Design review of a nanobody against a glycohydrolase toxin TNT-related protein

The target is a glycohydrolase toxin TNT-related protein from Actinomycetes, possibly a single domain of it: DASAWLQKLGVPREYRKEALQSFQPGTVSLEVAGSAQYGLRFFGGGSEALGRYITPNLPATRSDLALPSVNTMERLAQFRITEGSEYISGRVGPNFGYPGGGIQYYVPDPNVLVRVE

The starting binder is a nanobody (VHH): QVQLQESGGGLVQPGGSLRLSCAASGRTDRVISMSWFRQAPGKEREFVAVAFLLTGSTFYADSVQGRFTVSRDDAKNTVYLQMNSLKPEDTAVYYCAIDVRLSSGTDEQYWGQGTQVTVSA

The two are predicted to dock like this:
């Protein structure tokens, strides 16, 4: 179950609820990064380039990713997940008045994300 | 420190093609990525395409995938957006943006002023 995976991955209790609520129930899987595991992150304004949530696919919209208005989505960063790292994959749940439905990865330890420049 | 000049917009019939250009001048030695966005009247600006310069990776909004191609001419510090099979829904002001790593280690983003694309029967 996804809560047990988050505990295994070292996510503090207070953050597990937030992470679980960010996904549509029943769509979540625990994954292990291969040698070429990438994701993208929109950022800008009140949102920084590095973060725990990335998306493997574009075109992701504000609606698909359920992103808050403080994220201006003016900038895009590409990250590689360090091979062997575990992460959660699933469908974005409703948030900030948006339905979600896009694909996202939740990477509990952002230190395993290497920004591709 | 970086100036962007877009060109190539205009009026075109559905099914037609246009090629937008975005010329960068100034300090462009640390460009991380070059992007295209668009904004139709009454709508929020939306992502269209991005090219990441180190890897050469390109990514596109779903609505333009397979029809638009982003490319760069390194010698001219110019990015292009080739738009084929244009639809009325593509009508918008198109903006280019670049992300640059400064010598201070800080990233800066620069925007062009936009070029109008109108697709009308």
């Amino acid at each position: 179950d996804a809560s047990a995976w988050l505990q295994k991955l070292g996510v503090p209790r207070e953050y597990r609820k937030e992470a679980l609520q960010s996904f549509q129930p029943g769509t979540v899987s625990l994954e292990v990064a291969g040698s070429a595991q990438y994701g993208l992150r929109f950022f800008g304004g009140g949102s920084e380039a590095l973060g725990r949530y990335i998306t493997p696919n574009l075109p992701a919209t504000r609606s698909d990713l359920a992103l808050p208005s403080v994220n201006t989505m003016e900038r895009l960063a590409q990250f590689r997940i360090t091979e062997g790292s575990e992460y959660i994959s699933g469908r974005v749940g409703p948030n900030f008045g948006y339905p979600g439905g896009g694909i996202q990865y939740y990477v509990p330890d952002p230190n395993v994300l290497v920004r591709v420049e | 420190q970086v100036q962007l000049q877009e060109s190539g917009g205009g009026l075109v019939q559905p099914g037609g093609s246009l090629r937008l250009s975005c010329a960068a001048s100034g300090r462009t030695d640390r460009v991380i990525s070059m992007s295209w966005f668009r904004q139709a009247p009454g709508k929020e600006r939306e992502f269209v395409a991005v090219a990441f310069l180190l890897t050469g990776s390109t990514f596109y909004a779903d609505s333009v995938q397979g029809r638009f191609t982003v490319s760069r001419d390194d010698a001219k510090n110019t990015v292009y957006l080739q738009m084929n099979s244009l639809k009325p829904e593509d009508t918008a002001v198109y903006y280019c943006a670049i992300d640059v790593r400064l010598s201070s280690g800080t990233d800066e983003q620069y925007w062009g002023q936009g070029t109008q694309v109108t697709v009308s029967a």

The site lies mostly on the target's strands. A hydrophobic patch formed by Leu40, Phe42, Leu58 and Leu76 meets the binder's Phe47, Val50, Phe52 and Phe59. The target's charged Glu74, Arg75, Arg115 and Glu117 face the binder's CDR loops and framework. Residues are numbered sequentially along each chain, without an antibody numbering scheme. All structures and binding effects described here come from computation, and none has been measured. Each mutant is built from and compared with the reference, meaning the best design so far.

The first mutant changes Thr55 to Ser in CDR2, where the threonine rests against the target's Val116. The edit is worth a look because it greatly improves predicted binding. Ser55 trades the Val116 contact for a hydrogen bond between its backbone and that of the target's Glu117. Removing the methyl group may let the loop settle against the end of the target chain. This mutant becomes the reference.

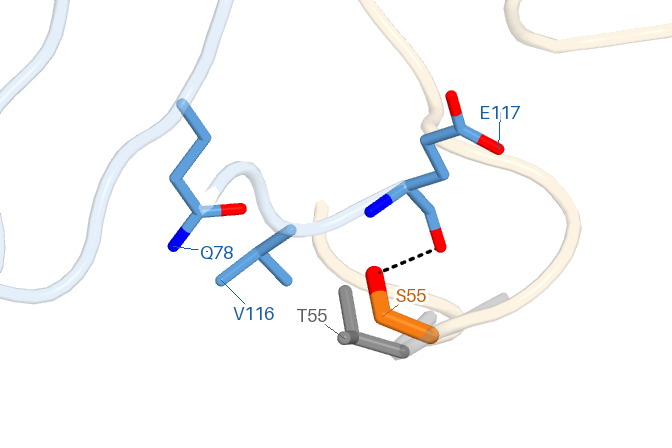
Thr55 to Ser beside Gln78, Val116 and Glu117, with the old side chain in gray, the new one in orange and the target's residues in blue. Here and below, any dashes link polar atoms that lie close in one sampled model; the text follows the consensus of the predictions, so the two can differ.

Arg101 to Lys alters a CDR3 residue that forms a salt bridge with the target's Glu117 while lying near the like-charged Arg115. The edit probably leaves the binder holding the target less tightly, by the prediction, and the reference stands. Lysine keeps the bridge and avoids Arg115, but the binder's Leu54 loses its backbone hydrogen bond to Glu117. Arginine's longer, broader tip may suit the local geometry better in this design.

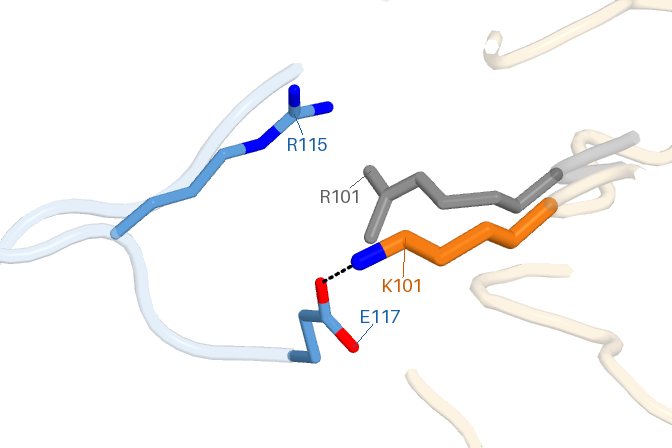
Arg101 to Lys, with the target's Arg115 and Glu117.

Arg101 to Ser puts a short, neutral side chain at the same position between Glu117 and Arg115. Where this edit is made, predicted affinity slips. Serine makes no lasting contact with the target. The binder's Phe52 shifts from Leu76 toward Glu117, and its Asp107 gains a salt bridge with Arg75. The bridge to Glu117 seems to be worth more than relief from the nearby positive charge, and Arg101 stays.

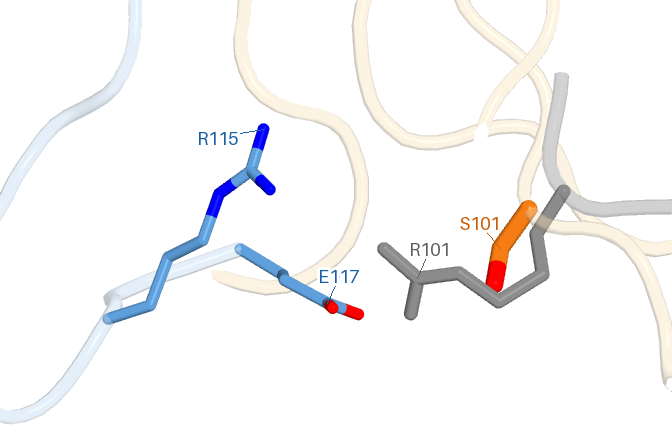
Arg101 to Ser, with the target's Arg115 and Glu117.

The next mutant pairs Phe59 to Leu with Asp107 to Val. In CDR2, Phe59 lies against the target's Leu40, Leu58 and Gln78, while Asp107 in CDR3 forms a salt bridge with Arg115. The predicted effect on affinity is strongly detrimental, and neither edit is kept. The mutant cannot be placed on the target with confidence, so its contacts are unknown. Less coverage of the hydrophobic patch and loss of the acid could each be responsible.

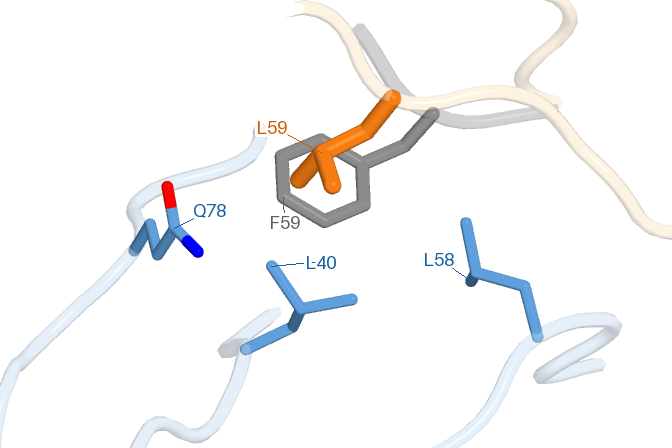
Phe59 to Leu, with the target's Leu40, Leu58 and Gln78.

Consider Phe59 to Leu together with Arg101 to Asp, which changes both the ring over Leu40, Leu58 and Gln78 and the partner of Glu117. The pair badly hurts predicted binding and is dropped. Again no reliable binding arrangement emerges. Aspartate would set a negative charge near the target's Glu117, a plausible source of repulsion. Leu59 is common to this mutant and the previous one, which makes it suspect, but it is never tested alone.

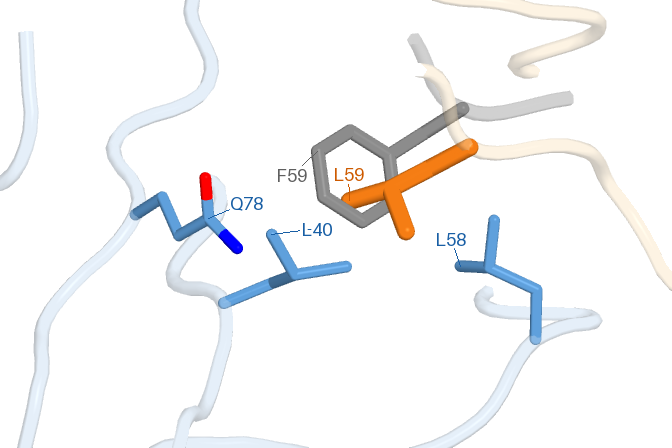
Phe59 to Leu, shown against the target's Leu40, Leu58 and Gln78.

Phe52 to Tyr comes with Arg101 to Phe. In the reference, Phe52 of CDR2 covers the target's Leu76, Ala77 and Gln78, and Arg101 pairs with Glu117. This mutant's predicted grip loosens sharply, so the reference is unchanged. Its position on the target is too uncertain to show contacts. Phe101 cannot form a salt bridge, and the tyrosine hydroxyl may be hard to accommodate against the strand, but the two effects cannot be separated.

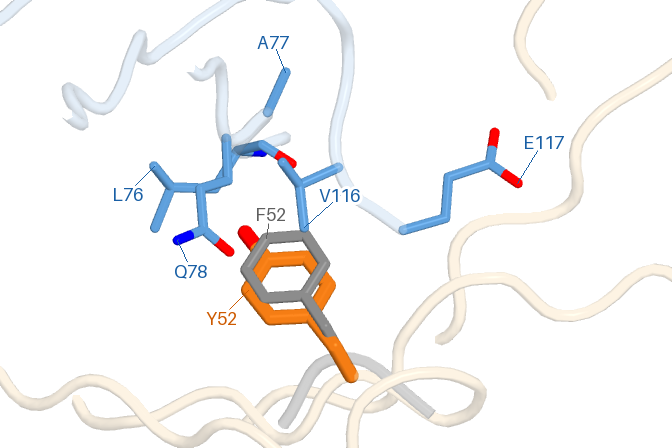
Phe52 to Tyr, laid onto the reference's pose, with the target's Leu76, Ala77, Gln78, Val116 and Glu117.

Leu54 to Pro and Ser55 to Arg change adjacent CDR2 residues. Both original residues hydrogen-bond through their backbones to that of the target's Glu117, and Leu54 also packs against it. The pair greatly impairs predicted binding and is set aside. Pro54 only grazes Glu117, Arg55 leans on Val116, the backbone bonds disappear, and the binder's Ile32 loses touch with Glu117. Proline restricts the backbone and has no amide hydrogen, while arginine is much bulkier than serine, so either could displace the loop.

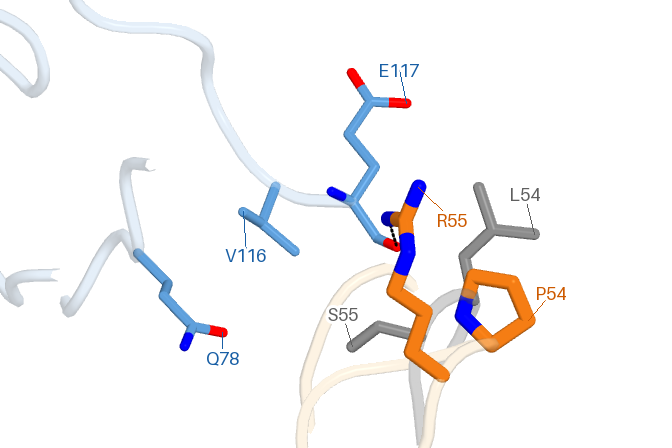
Ser55 to Arg and Leu54 to Pro, with the target's Gln78, Val116 and Glu117.

Ser57 to Arg lengthens a CDR2 side chain that hardly reaches the target's Gln78. The edit is predicted to leave the binder holding the target more tightly. Arg57 lies against Tyr38 and Gln78 and hydrogen-bonds to Gln78, and the binder's Phe52 picks up contact with Glu117. Arginine's length and polar tip probably let it use a surface that serine cannot reach. This mutant becomes the reference.

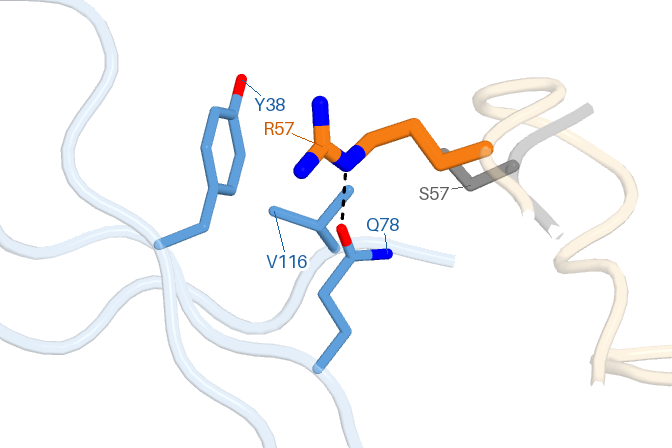
Ser57 to Arg, with the target's Tyr38, Gln78 and Val116.

Gly105 to Thr and Asp107 to Glu are both in CDR3. Gly105 has no lasting target contact, and Asp107 pairs with the target's Arg115. With these edits, computed affinity climbs. Glu107 forms salt bridges with both Arg75 and Arg115, although it also approaches the like-charged Glu117. Thr105 stays clear of the target, and the binder's Phe52 and Asp62 lose contact with Ala77 and Pro59, respectively. The longer acid is an appealing explanation, but threonine could also help by restraining the loop. Both edits pass into the new reference.

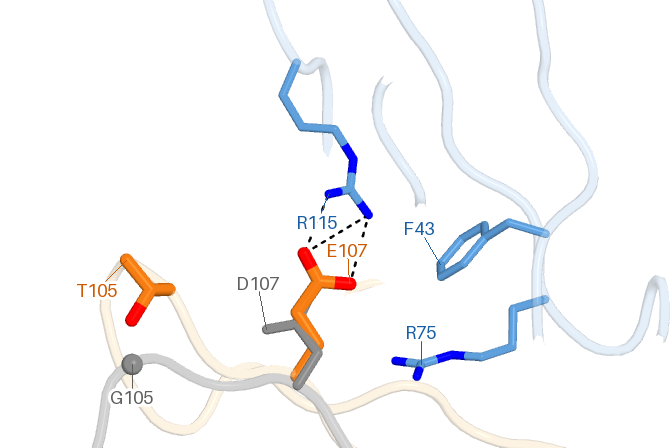
Asp107 to Glu and Gly105 to Thr, with the target's Phe43, Arg75 and Arg115.

Leu54 to Val shortens the residue that packs against the target's Glu117 and hydrogen-bonds to its backbone. Essentially no effect on affinity is expected, and the reference keeps leucine. Val54 retains the packing without the hydrogen bond, while the binder's Asp62 regains contact with Pro59. That bond appears dispensable here, so its loss may not be the whole explanation for the earlier Lys101 and Pro54 mutants.

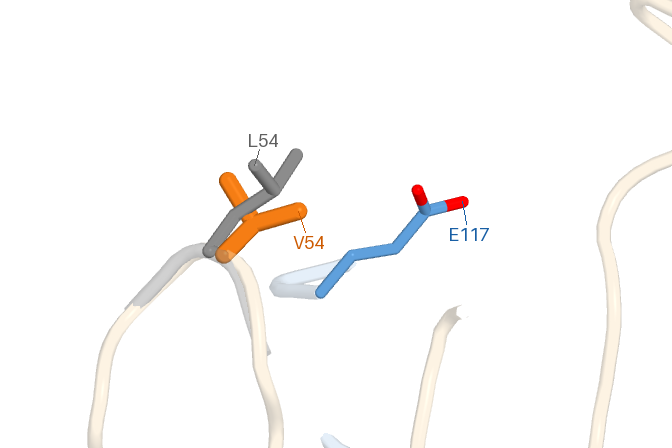
Leu54 to Val, with the target's Glu117.

Now take Ser33 to Gln with Arg101 to Lys. Ser33 in CDR1 makes no steady target contact, and Arg101 still bridges to Glu117 near Arg115. Together the edits leave predicted binding about where it was, and neither is carried forward. Gln33 hydrogen-bonds to the backbone of the target's Leu76, Lys101 packs and pairs with Glu117, and the binder's Phe52 recovers Ala77. Since lysine alone was unfavorable earlier, glutamine may be offsetting a cost, or the newer reference may tolerate lysine better.

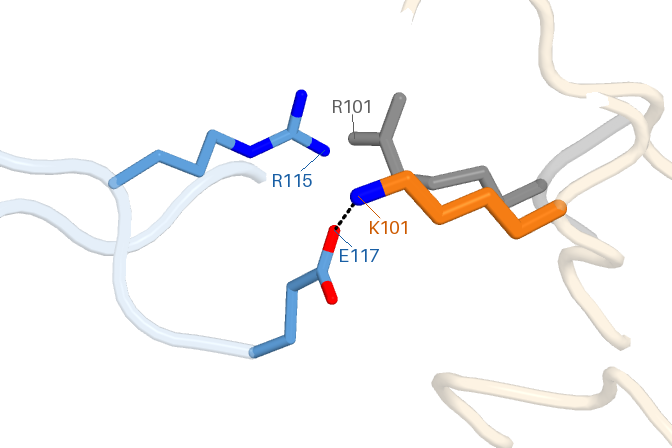
Arg101 to Lys, drawn with the target's Arg115 and Glu117.

Phe52 to Asn and Arg57 to Tyr both change the face of CDR2. Phe52 now contacts the target's Leu40, Leu76, Gln78 and Glu117, while Arg57 lies against Tyr38 and hydrogen-bonds to Gln78. The mutant's modelled grip loosens greatly, and the reference stands. No dependable placement on the target is found. A small, polar asparagine would cover the leucines poorly, and tyrosine may not reproduce arginine's bond, though neither edit can be blamed alone.

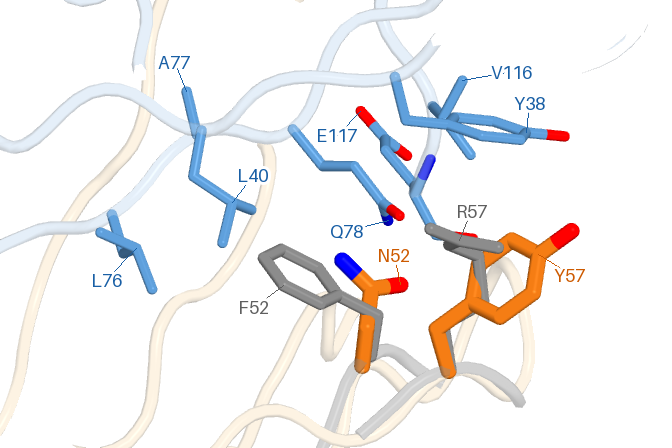
Phe52 to Asn and Arg57 to Tyr, laid onto the reference's pose, with target residues including Tyr38, Leu40, Leu76 and Gln78.

Met34 to Glu places a charge at a CDR1 position with no steady target contact. The edit makes little difference to predicted binding and is not kept. Glu34 does not engage the target either, which probably explains the result. This says little about how well the nanobody's own fold tolerates the charge.

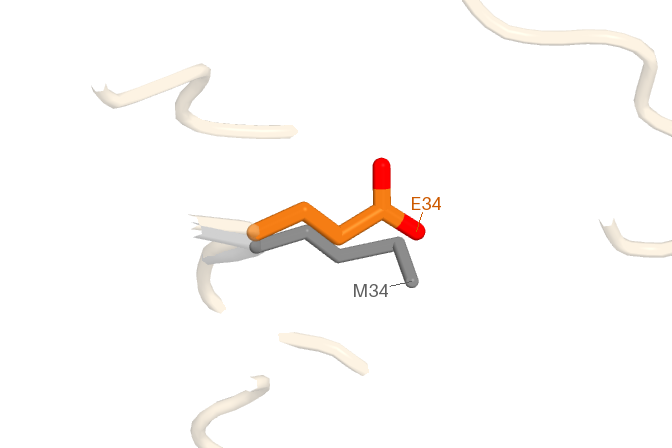
Met34 to Glu, with no target residue close enough to be drawn.

Leu53 to Val trims a CDR2 residue that only brushes the target's Glu117. The binder probably holds the target about as tightly, according to the prediction, and leucine stays. Valine's contact is just as marginal. Elsewhere, the binder's Asp62 gains contact with Pro59 and its Arg45 stops packing against Glu74. Position 53 seems too peripheral for this modest change to matter.

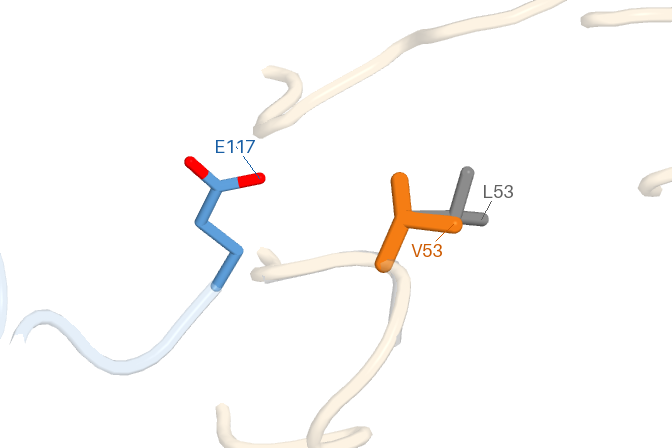
Leu53 to Val, with the target's Glu117.

Asp99 to Tyr replaces a CDR3 acid that forms a salt bridge with the target's Arg75. Where this edit is made, predicted affinity falls, so the reference is retained. Tyr99 packs against Phe43 and Arg75, but the bridge is gone, as is the one from the binder's Glu107 to Arg75. The binder's Glu46 gains contact with Ala60, and Arg45 loses its packing on Glu74. Aromatic contact apparently does not make up for leaving Arg75 without its acidic partners.

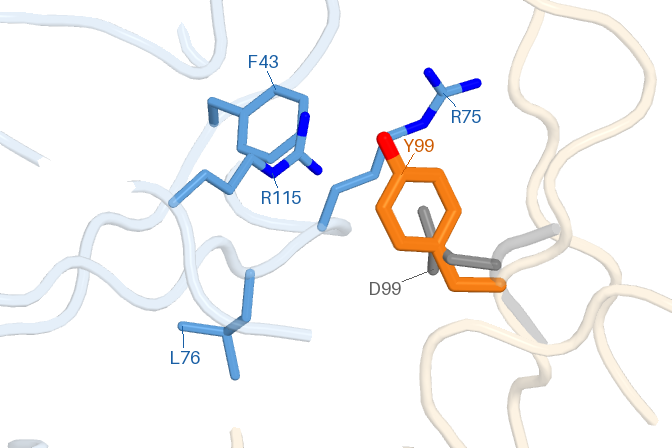
Asp99 to Tyr, with the target's Phe43, Arg75, Leu76 and Arg115.

Ser55 to Asp is combined with Asp99 to Gly. Ser55 hydrogen-bonds to the backbone of the target's Glu117, both through its own backbone and separately, and Asp99 pairs with Arg75. The expected effect on affinity is strongly detrimental, and both edits are dropped. Asp55 keeps only the backbone-to-backbone bond with Glu117, while touching Val116 and hydrogen-bonding to Gln78. Gly99 makes no stable contact, and the binder's Glu107 loses Arg75 and moves away from Glu117. As with Tyr99, an unpaired Arg75 is a likely cost, and an acid at 55 near Glu117 may add to it.

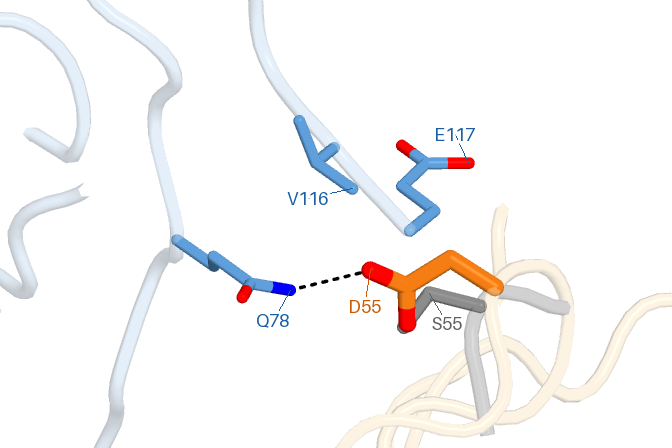
Ser55 to Asp, with the target's Gln78, Val116 and Glu117.

The best design overall carries Thr55 to Ser, Ser57 to Arg, Gly105 to Thr and Asp107 to Glu: QVQLQESGGGLVQPGGSLRLSCAASGRTDRVISMSWFRQAPGKEREFVAVAFLLSGRTFYADSVQGRFTVSRDDAKNTVYLQMNSLKPEDTAVYYCAIDVRLSSTTEEQYWGQGTQVTVSA

It is predicted to bind far better than the starting nanobody, although confidence in the modelled interface is only moderate.

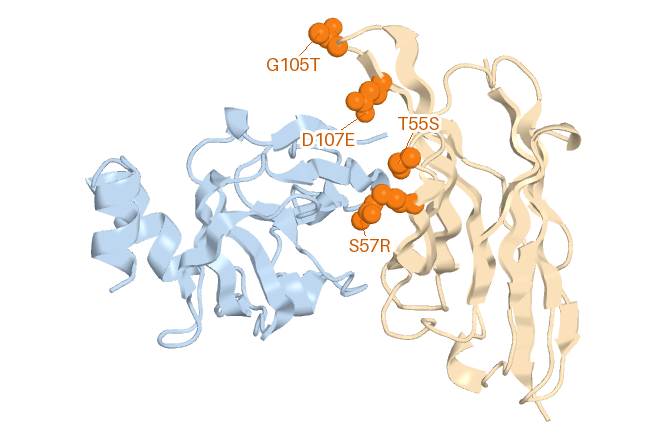
The whole final complex, with the target in pale blue, the binder in pale orange and the side chains that differ from the start as orange spheres.

The predictions favor a binder that covers the target's hydrophobic patch and matches the charges around it. Phe47, Val50, Phe52 and Phe59 provide the cover. Keeping phenylalanine at 52 and 59 is the cautious choice, though the evidence comes only from paired edits. The framework also contributes: Phe37, Arg45 and Trp111 surround the target's Glu74, and Glu44 pairs with its Arg62. None of these framework residues is varied.

In CDR2, the predictions favor a small serine at 55, against the backbone of the target's Glu117, and a long, hydrogen-bonding arginine at 57, reaching Tyr38 and Gln78. Glu117 ends the sequence shown, so its surroundings could differ in a longer protein. In CDR3, they favor an acid at 99 for Arg75, a positive residue at 101 for Glu117, preferably arginine, and glutamate at 107 for Arg75 and Arg115, which is supported only in company with Thr105. Valine at 53 or 54 is tolerated without gain. The predictions argue against removing the charges at 99 or 101 and, less certainly because the edits come in pairs, against proline at 54 or a bulky or acidic residue at 55.